# Reading a minibinder interface on a DUF1768 protein

The binder covered a surface of loops and short helical stretches on a DUF1768 domain-containing protein. This surface was rich in arginine and lysine, with phenylalanine and tryptophan rings among them. The binder, a 63-residue minibinder, met it mainly through its second helix, with further contacts from the first helix and the adjoining loops.

Target sequence: MYKVEPDAIVAFRGAYRFLSNFWPAEVEIDGVVYPTTEHAFQAQKTLSERWRRYIARQNSPGLAKKVGRDLELREDWEEVKLDVMMGTLAIKFGIHEDLGDKLLATGRRQLVEGNRWGDTFWGCVQRKGIWVGENHLGRTLMRIRSLLRNEREIGSK

Starting binder: MEKTPEEKARELIEEYSEPPEDLAEVIDEILSSDGGLSPETKEALRRLSKEEIRRRREEERRQ

In silico complex, binder last:
Amino acid sequence: MYKVEPDAIVAFRGAYRFLSNFWPAEVEIDGVVYPTTEHAFQAQKTLSERWRRYIARQNSPGLAKKVGRDLELREDWEEVKLDVMMGTLAIKFGIHEDLGDKLLATGRRQLVEGNRWGDTFWGCVQRKGIWVGENHLGRTLMRIRSLLRNEREIGSK
Amino acid sequence: MEKTPEEKARELIEEYSEPPEDLAEVIDEILSSDGGLSPETKEALRRLSKEEIRRRREEERRQ
């Protein structure tokens, strides 16, 4: 069971859809430009530059996700995947100042990737009123929000 | 009695009041994911969501 606070943002929808890896936001990693952080994340599953560029060309993040699902994974994927998500999202919210502003506007509210597709590692699913999952996407977003807040306060004066 | 794939797909689409382009993006995420939905429900979702996206685009043009 994942404890969800009463004022949590539990759905990355509407005004909060920008929190999703599917939101259009170009990020560049190792010389390759990805249309979304979903493209970028899926591409990092392999060390093959050829496969990374192929994933970057997919017409939607859903197609990129399908390609990523069928990749021969790099040996250390399970060890690095959280760091890969952290780095990818740090670029998104650091480079796109408008998205960084929106992230900061969520204040200190808990962020939970509630989903209907069964992802209990990156998000949570609600079953019979109970939230189940590890919410690693939401936890990563909250950490980036904190780091961005600190960076902007230092940089402003 | 269990809900049909079409009934499940309609209920899912009705959860999302988003503008048509945002709905399209949410549906792409759901359809590209492994968990939770039978192939039949995914096929119904693909078909019915296209109809709903068209309806919402028409509604936007009138506003």

All structures and binding changes here were predicted by a computational model, and none was measured. Each mutant was made from the baseline, meaning the best design up to that point, and compared with it.

## Facing the target's arginines

E25S shortened a glutamate in the binder's second helix that formed a salt bridge with target Arg17 and lay against Phe22. In predicted binding, the advantage went to the mutant by a wide margin, and it became the baseline. Ser25 hydrogen-bonded to Arg17 through both backbone and side chain, while binder Glu18 gained contact with target Gly14. A small polar residue probably let the helix settle closer to the arginine.

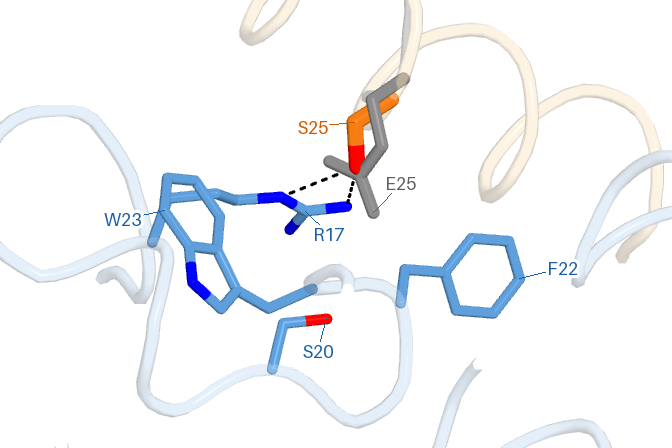
E25S beside target Arg17, Ser20, Phe22 and Trp23, with the old side chain in gray, the new one in orange and target residues in blue. Throughout, dashed lines are the polar contacts of just the one model drawn; only those that persist from model to model count as bonds in the text.

E15V replaced a first-helix glutamate that paired with target Arg116 and made a backbone hydrogen bond to Arg13. The mutation was a large predicted setback for binding. The model could not place this mutant reliably, so any explanation is tentative, but valine removes a charge suited to these arginines and is less comfortable in a helix.

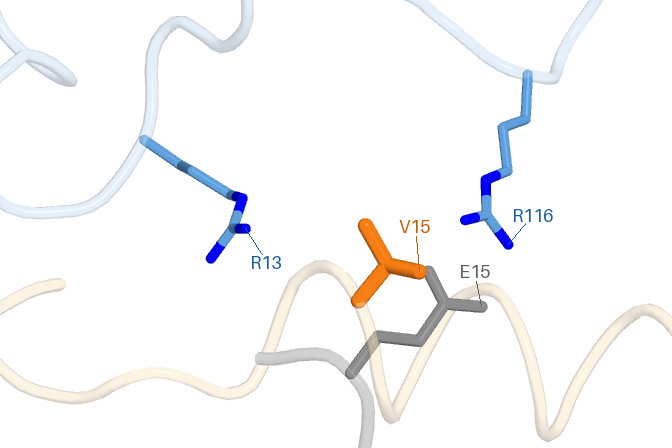
E15V with target Arg13 and Arg116.

## The far end of the second helix

S32T added a methyl group to a serine that rested on target Gly62 and Lys66 and hydrogen-bonded to Arg69 through its backbone. The mutant lost predicted affinity. Thr32 kept all these contacts, although binder Glu18, some way off, lost its hold on target Gly14. The local contacts did not explain the result, though the branched side chain may have nudged the helix.

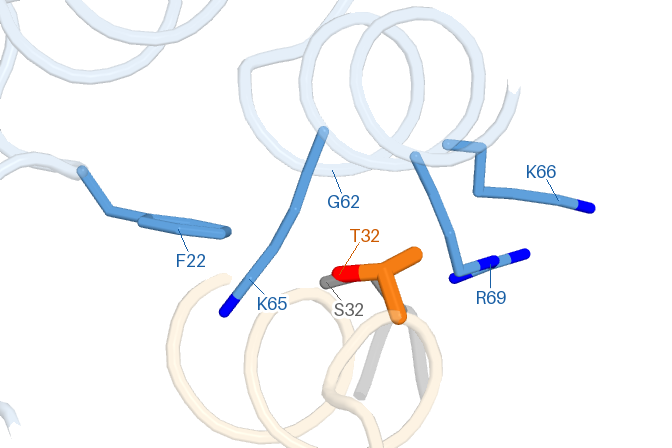
S32T with target Phe22, Gly62, Lys65, Lys66 and Arg69.

L31E put an acid in place of a leucine that only grazed target Lys66. Against the baseline, predicted binding favored the mutant, so Glu31 was carried forward alongside Ser25. The glutamate formed a salt bridge with Lys66, and binder Asp34 shifted from target Arg69 to Trp117. The likely gain came from giving the lysine a charged partner where leucine had offered little.

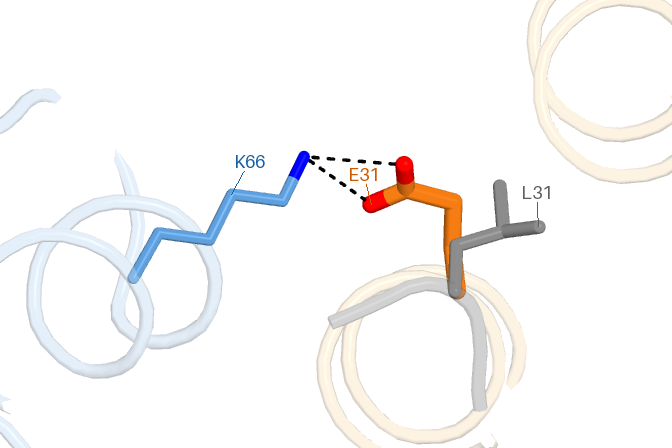
L31E with target Lys66.

S33H introduced a ring at a serine that hydrogen-bonded to target Lys65 and touched Trp117. This was a major setback for modelled binding. His33 contacted both residues and hydrogen-bonded to Trp117, and binder Asp34 returned to target Arg69. However, the hydrogen bond to Lys65 and the salt bridge from binder Glu31 to target Lys66 disappeared, suggesting that the ring could be accommodated only by moving its neighbors.

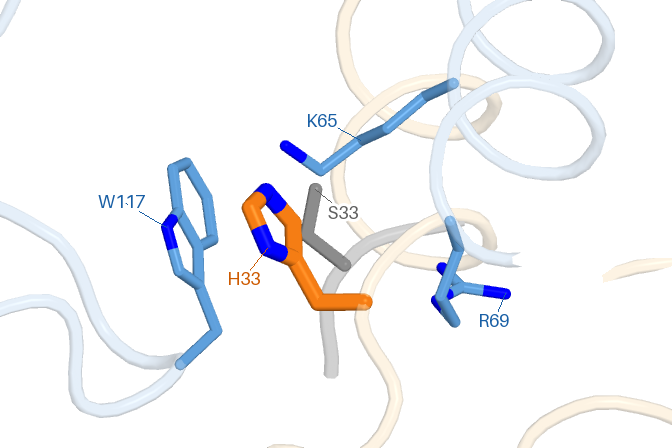
S33H with target Lys65, Arg69 and Trp117.

E31Q swapped the glutamate paired with target Lys66 for its neutral amide. The mutant's predicted affinity fell. Gln31 scarcely reached the lysine, much like the original leucine. Because glutamine and glutamate are nearly the same shape, this comparison pointed to charge as the useful property at position 31.

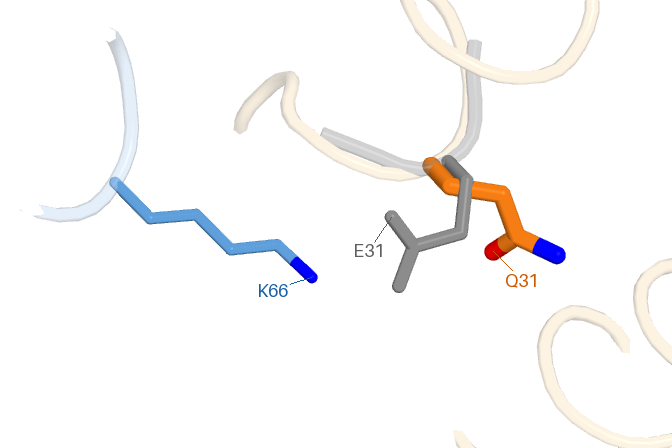
E31Q with target Lys66.

S33W placed the largest side chain at the serine lying between target Lys65 and Trp117. The baseline held a large advantage in predicted binding. Trp33 lay against target Arg116 and Trp117 but made no hydrogen bond to Lys65. Binder Leu12 lost contact with Arg116, while binder Glu21 picked up target Arg13 and Gly14. Such distant changes suggested that the bulk had shifted the whole binder.

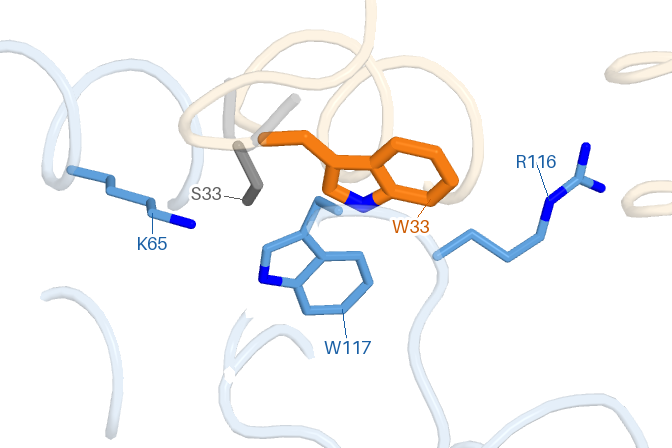
S33W with target Lys65, Arg116 and Trp117.

I30A trimmed an isoleucine that leaned on target Arg116. Introduced into the baseline, it was predicted to harm binding severely. Ala30 touched target Trp117 instead, binder Ser33 lost its hydrogen bond to target Lys65, and binder Asp34 left Trp117. Isoleucine's hydrophobic bulk probably filled space beside the arginine and supported this end of the helix.

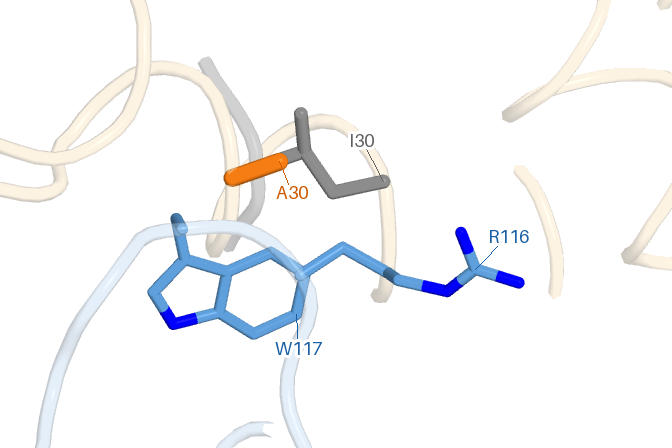
I30A with target Arg116 and Trp117.

## Along the target's aromatic rings

E29K reversed the charge of a glutamate that paired with target Arg17 and lay on Phe22 and Trp117, but also sat near the like-charged Glu113. The mutant lost much of its predicted affinity, and no dependable bound structure emerged. Any relief near Glu113 was presumably outweighed by losing the salt bridge and setting a positive charge beside Arg17.

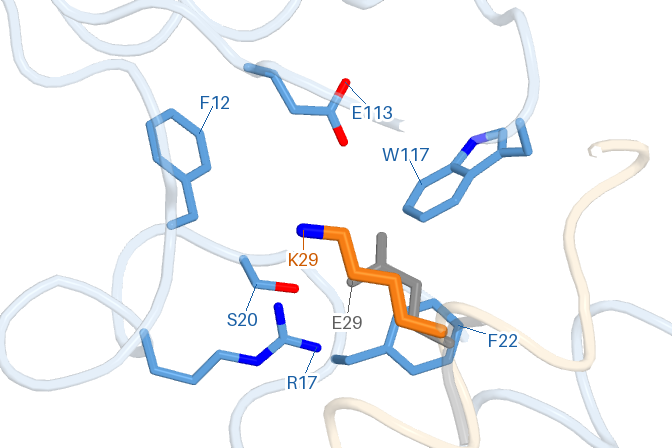
E29K laid onto the baseline's pose, with target Phe12, Arg17, Ser20, Phe22, Glu113 and Trp117.

S25W enlarged the serine that rested against target Arg17 and hydrogen-bonded to it. The computed binding comparison went strongly to the baseline. Trp25 spread over target Arg17, Trp23 and Pro24, but the hydrogen bonds were gone. Binder Glu18 also gave up its salt bridge with target Arg13, which binder Glu15 took over. Like the original glutamate, tryptophan may have been too long to allow serine's close approach.

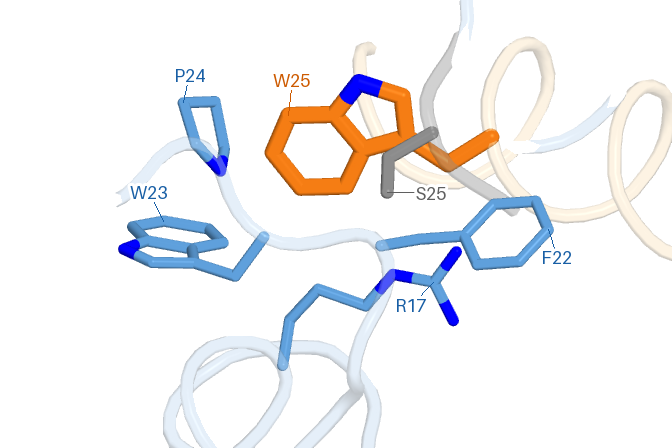
S25W with target Arg17, Phe22, Trp23 and Pro24.

D22E lengthened an aspartate that touched target Trp23 from the start of the second helix. The change was neutral for predicted binding, and the baseline kept Asp22. Glu22 made the same contact with the ring, so this position apparently had room for either acid.

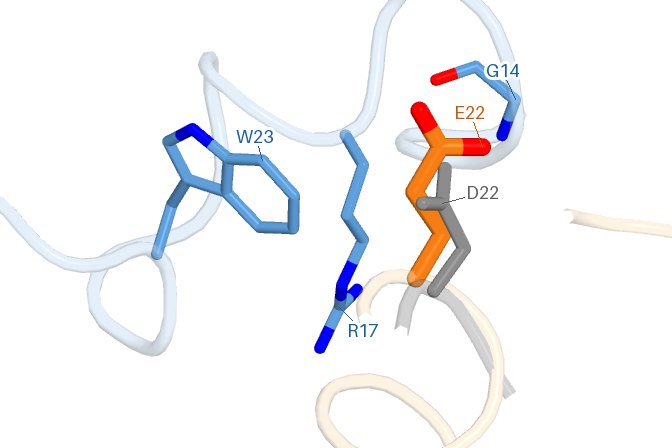
D22E with target Gly14, Arg17 and Trp23.

S33Y offered a ring with a hydroxyl in place of the serine bonded to target Lys65 and touching Trp117. The mutant's modelled affinity dropped sharply. Tyr33 preserved both interactions and added a hydrogen bond to target Asp119, yet the salt bridges from binder Glu18 to target Arg13 and from binder Glu31 to target Lys66 were lost. As with histidine and tryptophan, attractive local contacts seemed to come at the expense of the overall fit.

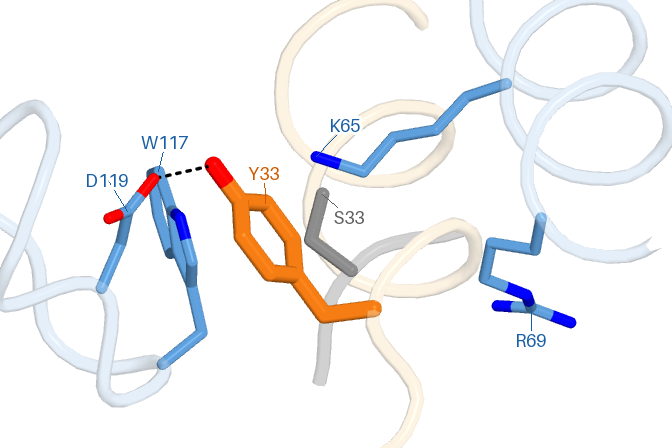
S33Y with target Lys65, Arg69, Trp117 and Asp119.

## The first helix, the loop and the near side of the second helix

E18D shortened a loop glutamate that lay over target Arg13 and Gly14 and formed a salt bridge with the arginine. Predicted binding heavily favored the baseline. Asp18 hardly touched Arg13, and binder Asp22 moved from target Trp23 toward Gly14 and Arg17. The charge was unchanged, so the likely problem was reach: one methylene mattered here, although it had not at position 22.

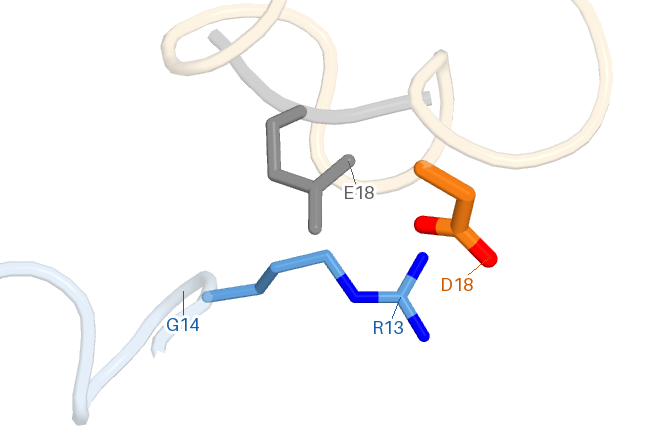
E18D with target Arg13 and Gly14.

L12D placed an acid at a first-helix leucine that contacted target Arg116. It was a substantial setback for predicted binding, and the model found no convincing placement. An arginine neighbor does not always call for an acid, because its stem and flat face also accept nonpolar partners. Leucine may have served that role, or helped hold the binder's own helices together.

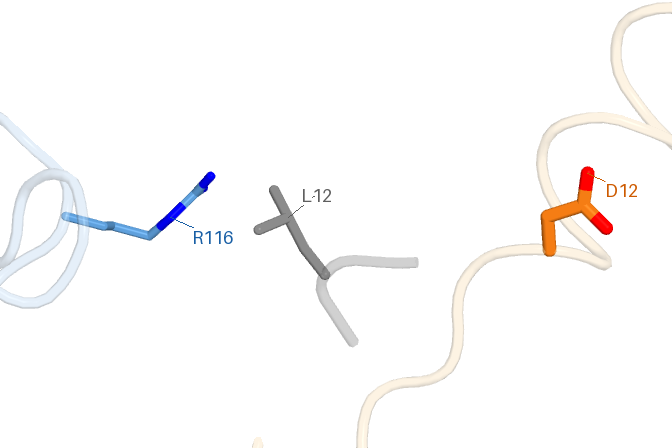
L12D laid onto the baseline's pose, with target Arg116.

S25P substituted proline for the serine hydrogen-bonded to target Arg17. The mutant was predicted to lose a great deal of affinity, and its position on the target was uncertain. Proline is compact, but it lacks a hydroxyl and can distort a helix. Small size alone was therefore probably not enough at position 25.

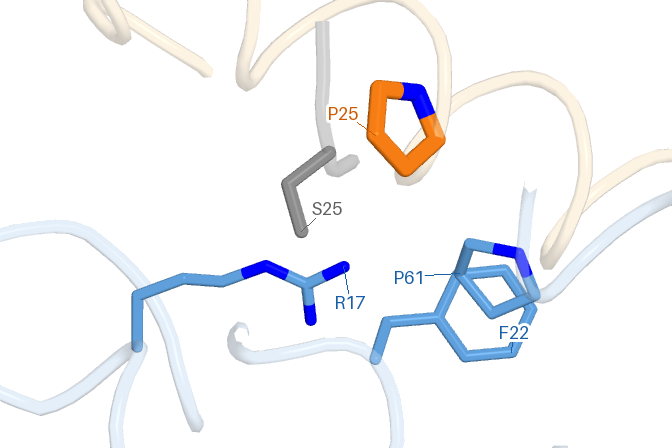
S25P with target Arg17, Phe22 and Pro61.

V26Q exchanged a valine resting on target Arg17 for a longer, polar residue. The baseline came out far ahead in computed binding. Gln26 still touched Arg17, but binder Glu15 displaced Glu18 as the salt-bridge partner of target Arg13, and binder Ser33 lost its hydrogen bond to target Lys65. A compact nonpolar side chain likely seated the helix better.

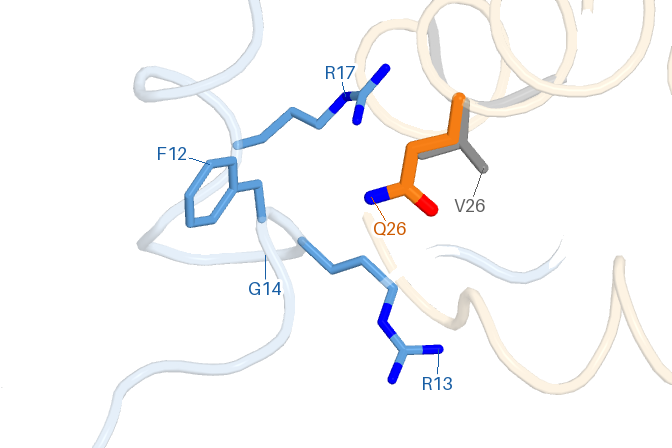
V26Q with target Phe12, Arg13, Gly14 and Arg17.

D28I replaced an aspartate that touched target Phe22 and hydrogen-bonded to Ser60 and the backbone of Gly62. This mutation was a large setback for expected binding, with no trustworthy complex to inspect. Aspartate is well suited to accepting hydrogen bonds at the start of a helix, such as the target helix beginning at Pro61. Isoleucine's side chain cannot do this, which plausibly accounted for the loss.

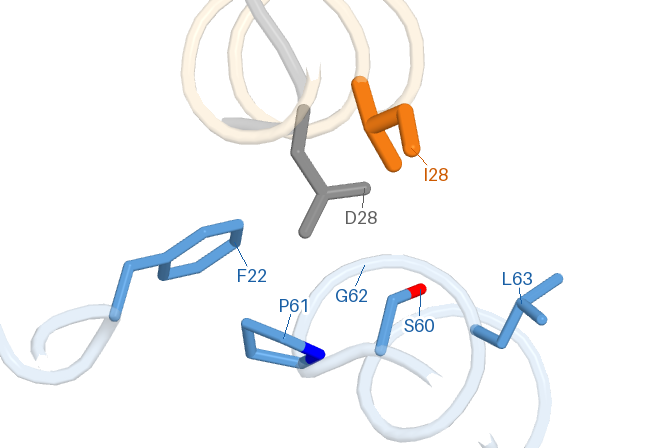
D28I with target Phe22, Ser60, Pro61, Gly62 and Leu63.

## What the surface asked of a binder

The best design carried E25S + L31E. It was predicted to bind far better than the starting binder, and its interface was modelled with confidence.

Final binder: MEKTPEEKARELIEEYSEPPEDLASVIDEIESSDGGLSPETKEALRRLSKEEIRRRREEERRQ

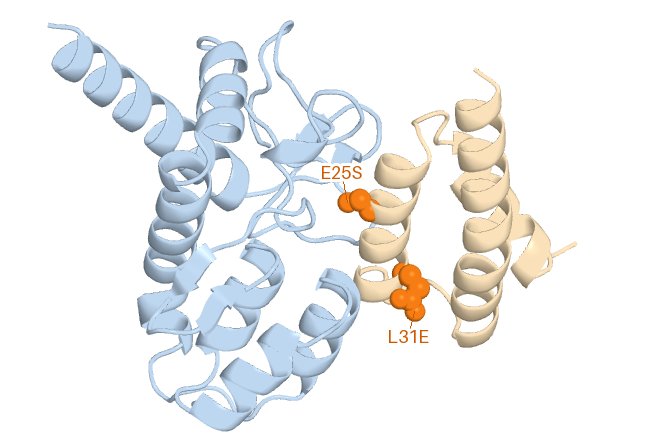
The final complex, with the target in pale blue, the binder in pale orange and side chains that differ from the start as orange spheres.

The predictions favored acids placed where they could reach a partner: binder Glu18 at target Arg13, Glu29 at Arg17, Glu31 at Lys66, and Asp28 at Ser60 and Gly62. Glutamate was also preferred to valine at binder position 15, while position 22 accepted either acid beside target Trp23.

Where the second helix ran close to the target, the predictions favored serine: binder Ser25 against target Arg17, Ser32 against Gly62, and Ser33 between Lys65 and Trp117. They also favored nonpolar support for the arginines, with binder Leu12 and Ile30 on target Arg116 and binder Val26 on target Arg17.

The changes to avoid, by these predictions, were rings at binder positions 25 and 33, threonine at 32, a shorter side chain at 18 or 30, polar replacements at 12 and 26, and removing or reversing the charge of the well-placed acids. On this positively charged surface, fit appeared to matter as much as charge, and a new contact was of little value if it unsettled the rest of the interface.